# Mutating an antibody Fv against a methyltransferase DNA-binding domain

The binder covered a surface formed by a helix bearing tryptophan, histidine and valine, and a neighbouring proline-rich stretch carrying an arginine and an aspartate. The target was a bacterial methylated-DNA-[protein]-cysteine S-methyltransferase DNA binding domain-containing protein.

Target sequence: MAKRGNRLHGDVAELSAFQLVYRLVRQIPPGRVLTYGQISARLGHLLSPAAVGWALHVCPADVPWHRVVNAQGRCSTERLPDFPPGLQRRLLEAEGVVFDPQGRLDLAYYAWDGGAGASFDDGKERQGP

Starting binder: VH: EVQLVQSGAEVKKPGASVKVSCKASGYTFTHPMTHWVRQAPGQGLEWIGGIAAGYDFTKYRRKFQGRVTMTADTSTSTVYMELSSLRSEDTAVYYCTRLGSPSLDEPRYYWGQGTLVTVSS VL: DVQVTQSPSSLSASVGDRVTITCRSSQSLSEDDGDNGFSWYLHKPGKAPQLLIYGVSMRASGVPDRFSGSGSGTDFTLTISSLQPEDFATYYCLQMLRVQWTFGQGTKVEIK

All structures and outcomes here were predicted by a model rather than measured, and real binding may differ. Residues are numbered sequentially along each chain, not by an antibody scheme.

At the start, heavy-chain His35 and Tyr109 hydrogen-bonded to target Asp82, both chains leaned on target Trp54, and light-chain Asp35 formed a salt bridge with target Arg79.

## Light-chain Met96 to Tyr and Val99 to Ile

The first round introduced Tyr96 and Ile99 into CDR-L3, and the predicted effect was a looser hold. Met96 had rested on target Pro81 and Val99 on target Pro85. The variant could not be placed reliably, so its contacts offered no explanation. Neither mutation was kept.

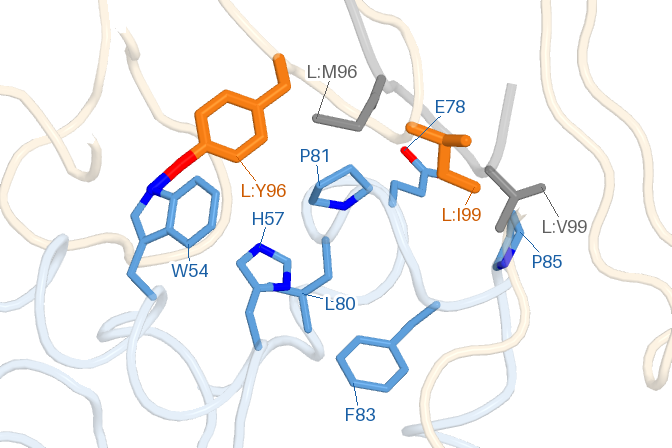
Light-chain Val99 to Ile and Met96 to Tyr, old side chains gray and new ones orange, with target residues including Trp54, Pro81 and Pro85 in blue. Throughout, dashed lines are the polar contacts of just the one model drawn; some don't hold up in repeat predictions, and the text doesn't count them.

## Heavy-chain His31 to Asn and Leu104 to Gly

Introduced together, these mutations were a large improvement for predicted binding, and both were kept. In CDR-H1, His31 had lain against target His57, Val58 and Phe83. Asn31 retained its hydrogen bond to the His57 backbone and added one to the Asp82 backbone, its small amide bridging helix and loop.

In CDR-H3, Leu104 had made no lasting contact, while Gly104 grazed the target around Phe18. Heavy-chain Asp105 gained a hydrogen bond to target Ser16, perhaps helped by glycine's flexibility, and light-chain Asp32 gained a salt bridge to target Arg79. Either mutation could have driven the gain.

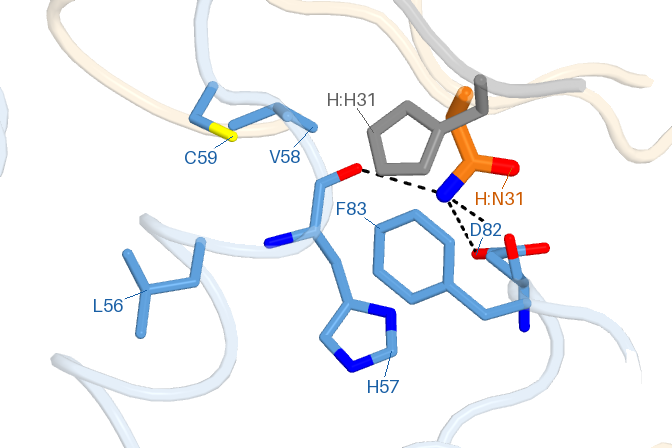
Heavy-chain His31 to Asn, with target His57, Val58, Asp82 and Phe83.

## Heavy-chain Phe57 to Arg and light-chain Leu97 to Tyr

This variant and the best design so far were predicted to bind about equally, so nothing was adopted. Phe57 in CDR-H2 had packed against target Pro85, and Leu97 in CDR-L3 against target Arg79. Their replacements only brushed those partners, at no evident net cost.

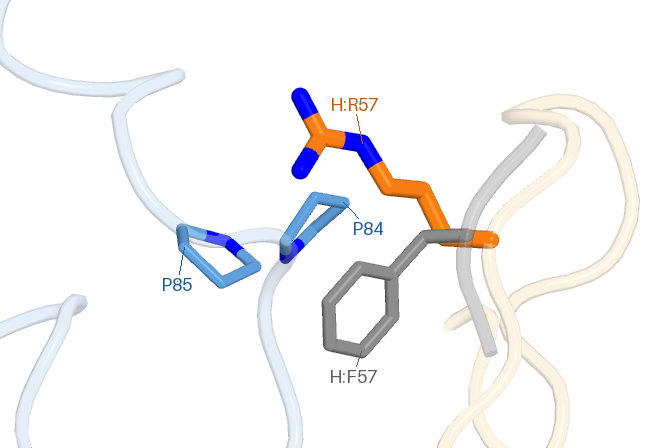
Heavy-chain Phe57 to Arg, with target Pro84 and Pro85.

## Light-chain Glu31 to Asp and Met58 to Phe

In the modelled complex, this variant bound less favorably than the best design so far and was dropped. Phe58 in CDR-L2 met target Ala51 as methionine had. The shorter Asp31 lost glutamate's faint contact with target Gln72 and Arg79, and the neighbouring Asp32 salt bridge disappeared, suggesting a disturbed CDR-L1.

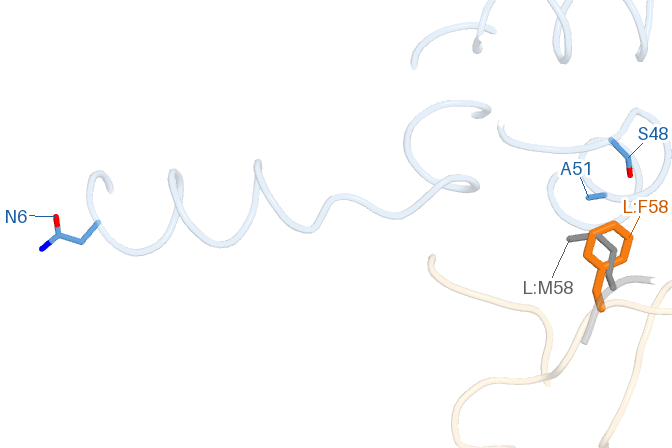
Light-chain Met58 to Phe, with target Asn6, Ser48 and Ala51.

## Heavy-chain Glu106 to Val and light-chain Met96 to Tyr

Predicted binding strength with this pair was far lower, and it was discarded. Heavy-chain position 106 skimmed target Phe18 before and after. Met96 had lain against target Trp54 and Pro81, whereas Tyr96 met Arg79, and CDR-L1 lost its bonds to target Arg79 and Ala71. A rigid ring may have fitted poorly where flexible methionine sat.

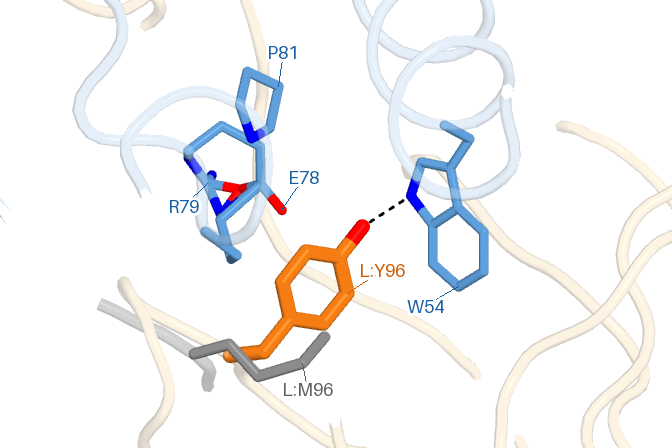
Light-chain Met96 to Tyr, with target Trp54, Arg79 and Pro81.

## Heavy-chain Gly100 to Asn and light-chain Gly34 to Ile

Replacing these glycines made the computed hold much looser, so both stayed. Asn100 lost glycine's slight contact with target Val58. Ile34 pressed on target Tyr36, Gly53 and Ser76, a region glycine had only skimmed, while heavy-chain Leu99 and Tyr109 left target Trp54. The added bulk may have shifted the binder.

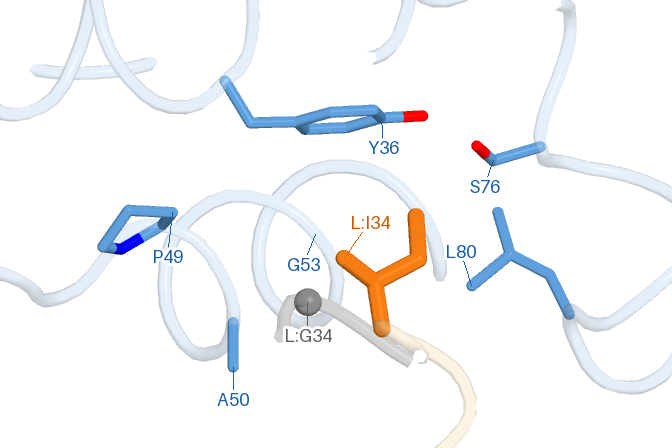
Light-chain Gly34 to Ile, with target Tyr36, Gly53 and Ser76, the old binder overlaid on the new pose.

## Heavy-chain Phe57 to Tyr and Glu106 to Ser, light-chain Arg98 to Tyr and Gln100 to Thr

Together, these mutations were an improvement for predicted binding, and all were carried forward. Tyr57 covered target Pro84 as well as Pro85. The backbone hydrogen bond of light-chain position 98 moved from target Glu78 to Arg79, and removing a positive charge near Arg79 plausibly helped. Ser106 still grazed target Phe18, and Thr100 newly brushed Pro81. No mutation could be credited alone, and the gain came despite losing the light-chain Asp32 salt bridge.

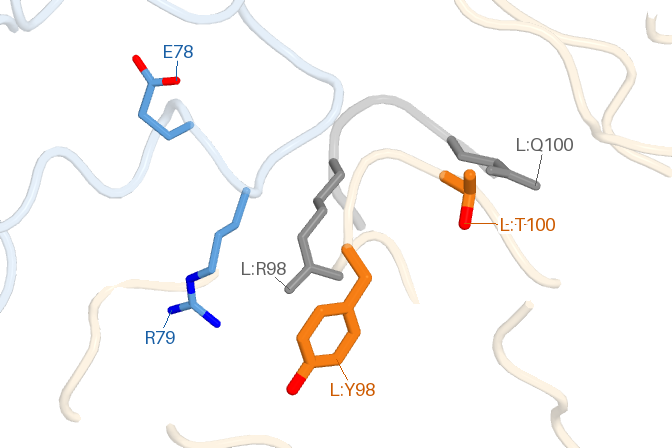
Light-chain Arg98 to Tyr and Gln100 to Thr, with target Glu78 and Arg79.

## Heavy-chain Ser103 to Trp and light-chain Asp33 to Ile

Against the best design so far, this variant was predicted to bind far more weakly and was set aside. Trp103, like serine, hardly reached target Gln19. Ile33 replaced a salt bridge to target Arg79 with simple packing, making the lost charge pairing the likelier cause.

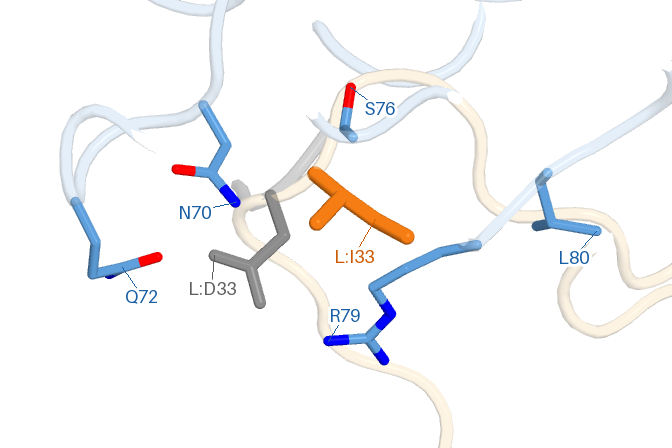
Light-chain Asp33 to Ile, with target Asn70, Ser76 and Arg79.

## Heavy-chain Tyr57 to Trp and Leu99 to Tyr

In simulations, the Trp57 and Tyr99 variant bound far less favorably and was not kept. Tyr57 had covered target Pro84 and Pro85, and Leu99 target Trp54 and Val58. No dependable binding arrangement emerged, so crowding by the larger rings remained a guess.

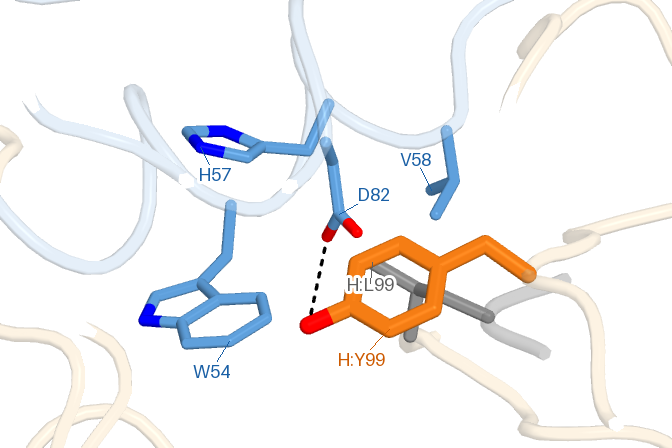
Heavy-chain Leu99 to Tyr, with target Trp54, His57, Val58 and Asp82.

## Heavy-chain Tyr57 to Thr, Ser101 to Arg, Asp105 to Lys and Tyr109 to His

Computed binding strength for this set was far lower, and it was rejected. The original residues had touched, respectively, target Pro84 and Pro85, Val58, Ser16 and Phe18 (lightly), and Trp54. The variant's placement was too uncertain to show whether the smaller side chains or the added positive charge mattered.

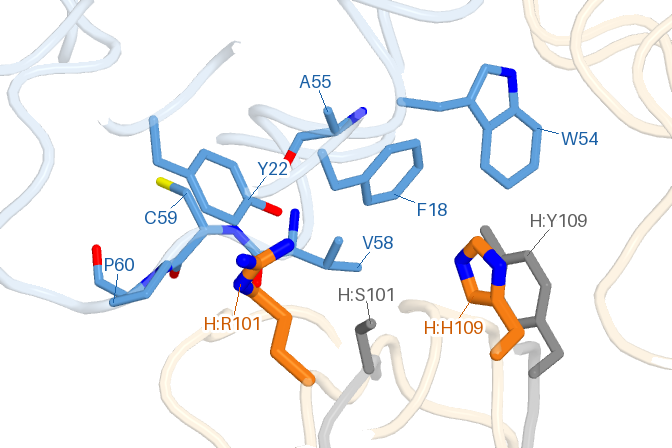
Heavy-chain Ser101 to Arg and Tyr109 to His, with target Phe18, Trp54 and Val58, the variant overlaid on the earlier design's pose.

## Heavy-chain Ser106 to Met and light-chain Asp35 to Val

The expected effect of this pair was a looser hold, and neither was retained. Met106, like serine, only grazed target Phe18. Asp35 had skimmed target Ala50 and Leu80, while Val35 packed against Tyr36, Gly53 and Leu80. That added packing did not explain the decline.

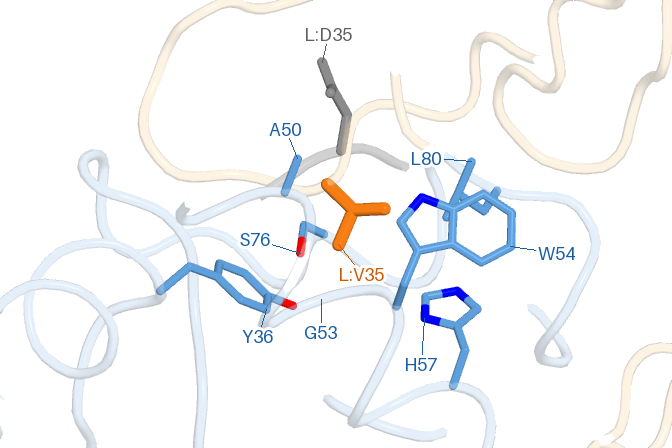
Light-chain Asp35 to Val, with target Tyr36, Gly53 and Leu80.

## Light-chain Glu31 to Arg and Asp32 to Pro

Introduced into CDR-L1, these mutations were neutral for predicted binding and were not adopted. Glu31 had lacked a stable partner, and Arg31 brought a like charge near target Arg79. Pro32 gave up faint contacts with target Pro49 and Ala71. Neither acid appeared essential in this design.

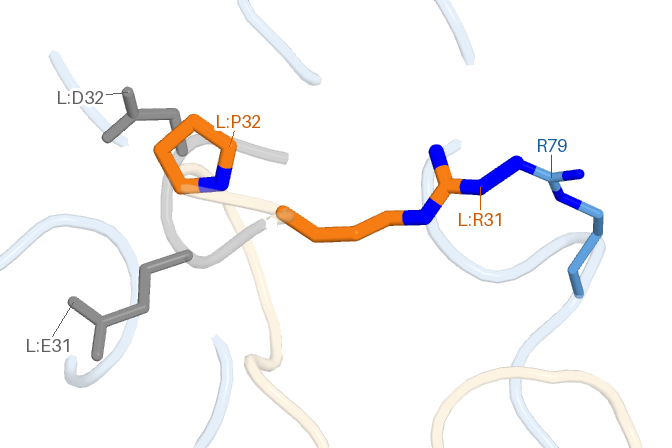
Light-chain Glu31 to Arg and Asp32 to Pro, with target Arg79, the old binder overlaid on the new pose.

## Heavy-chain Leu99 to Ile and light-chain Asp32 to Ile

Compared with the best design so far, the double isoleucine variant had weaker predicted binding and was dropped. Ile99 added target His57 to leucine's partners, Trp54 and Val58. Ile32, more engaged than aspartate, lay against target Asn70 and Ala71 and made a backbone hydrogen bond to Arg79.

However, heavy-chain Tyr109 left target Trp54, light-chain Trp101 left target Pro81, and light-chain Tyr98 lost its backbone bond. Those losses may have outweighed the gains.

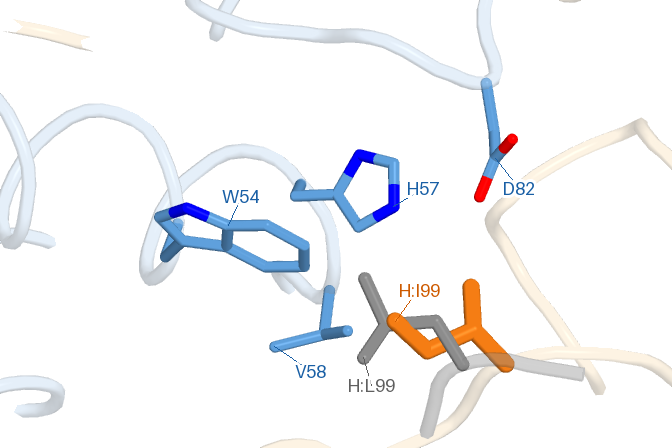
Heavy-chain Leu99 to Ile, with target Trp54, His57 and Val58.

## Light-chain Leu97 to Tyr and Val99 to Arg

In the modelled complex, this variant bound more favorably and became the best design so far. Arg99 kept valine's backbone bond and packing with target Arg79, reached Pro85, and hydrogen-bonded to the target backbone at Thr77, Glu78, Leu80 and Phe83. Arginine's guanidinium group suits the carbonyls exposed where a helix ends.

Tyr97 rested on target Arg79 and Leu80, where leucine had only brushed Arg79. Tyr97 had also appeared in a neutral round, which pointed toward Arg99 without isolating it.

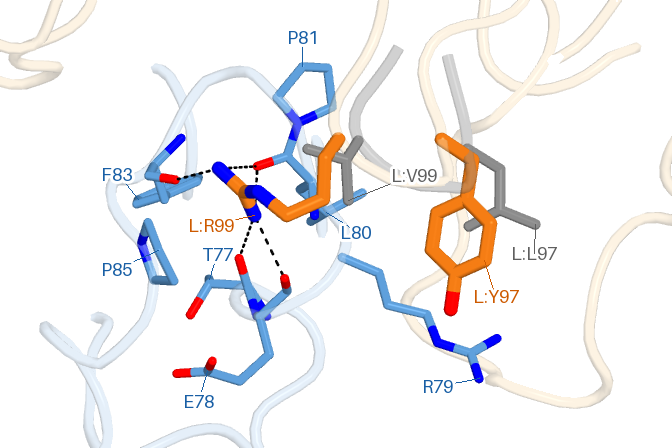
Light-chain Val99 to Arg and Leu97 to Tyr, with target Thr77 through Pro81, Phe83 and Pro85.

## Heavy-chain Tyr57 to Leu and Pro107 to Met

Predicted binding strength for this pair was far lower, and it was not kept. Leu57 still met target Pro84 and Pro85, and Met107 added target Val58 to proline's contact with Trp54. However, heavy-chain Thr30, Leu99 and Pro102 lost target Ala61, Asp82 and Phe18, respectively. Removing proline may have reshaped CDR-H3, though the lost aromatic ring could also have mattered.

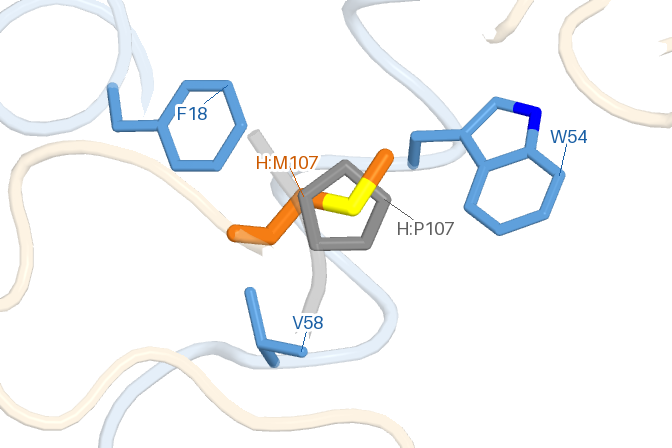
Heavy-chain Pro107 to Met, with target Phe18, Trp54 and Val58.

## The resulting design

The best design overall came from round 14, with predicted binding far better than at the start. It carried heavy-chain Asn31, Tyr57, Gly104 and Ser106, and light-chain Tyr97, Tyr98, Arg99 and Thr100.

Final binder: VH: EVQLVQSGAEVKKPGASVKVSCKASGYTFTNPMTHWVRQAPGQGLEWIGGIAAGYDYTKYRRKFQGRVTMTADTSTSTVYMELSSLRSEDTAVYYCTRLGSPSGDSPRYYWGQGTLVTVSS VL: DVQVTQSPSSLSASVGDRVTITCRSSQSLSEDDGDNGFSWYLHKPGKAPQLLIYGVSMRASGVPDRFSGSGSGTDFTLTISSLQPEDFATYYCLQMYYRTWTFGQGTKVEIK

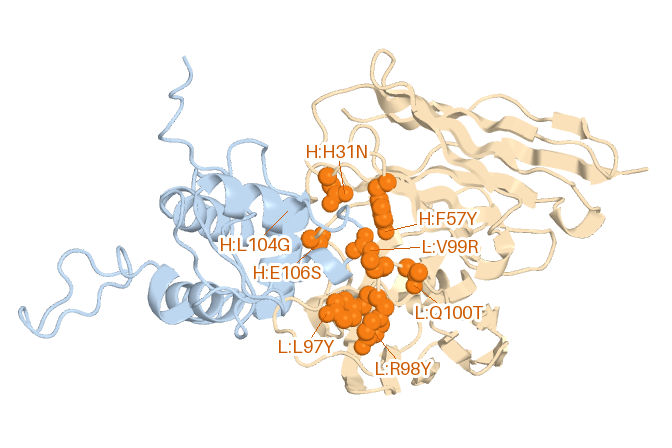
The whole final complex, target pale blue and binder pale orange, with side chains that differ from the start as orange spheres.

## What this target wanted from a binder

The predictions favored hydrogen-bond donors facing exposed target backbone, namely heavy-chain Asn31 and light-chain Arg99, though each arrived with another mutation. Heavy-chain His35 and Tyr109 supplied polar partners for target Asp82. Aspartate suited light-chain position 33, near target Asn70 and Arg79, and heavy-chain position 105, at the helix start beside target Ser16.

For packing, they favored tyrosine at heavy-chain position 57 over target Pro84 and Pro85, flexible light-chain Met96 against target Trp54 and Pro81, and heavy-chain Leu99, Pro107 and Tyr109 along the helix bearing Trp54.

They disfavored variants with tyrosine at light-chain position 96, branched hydrophobic residues at light-chain positions 32 to 35, or replacements of heavy-chain Leu99, Gly100 or Pro107, all tested only in combinations. Extra local packing often came with weaker predicted binding when established contacts elsewhere were lost.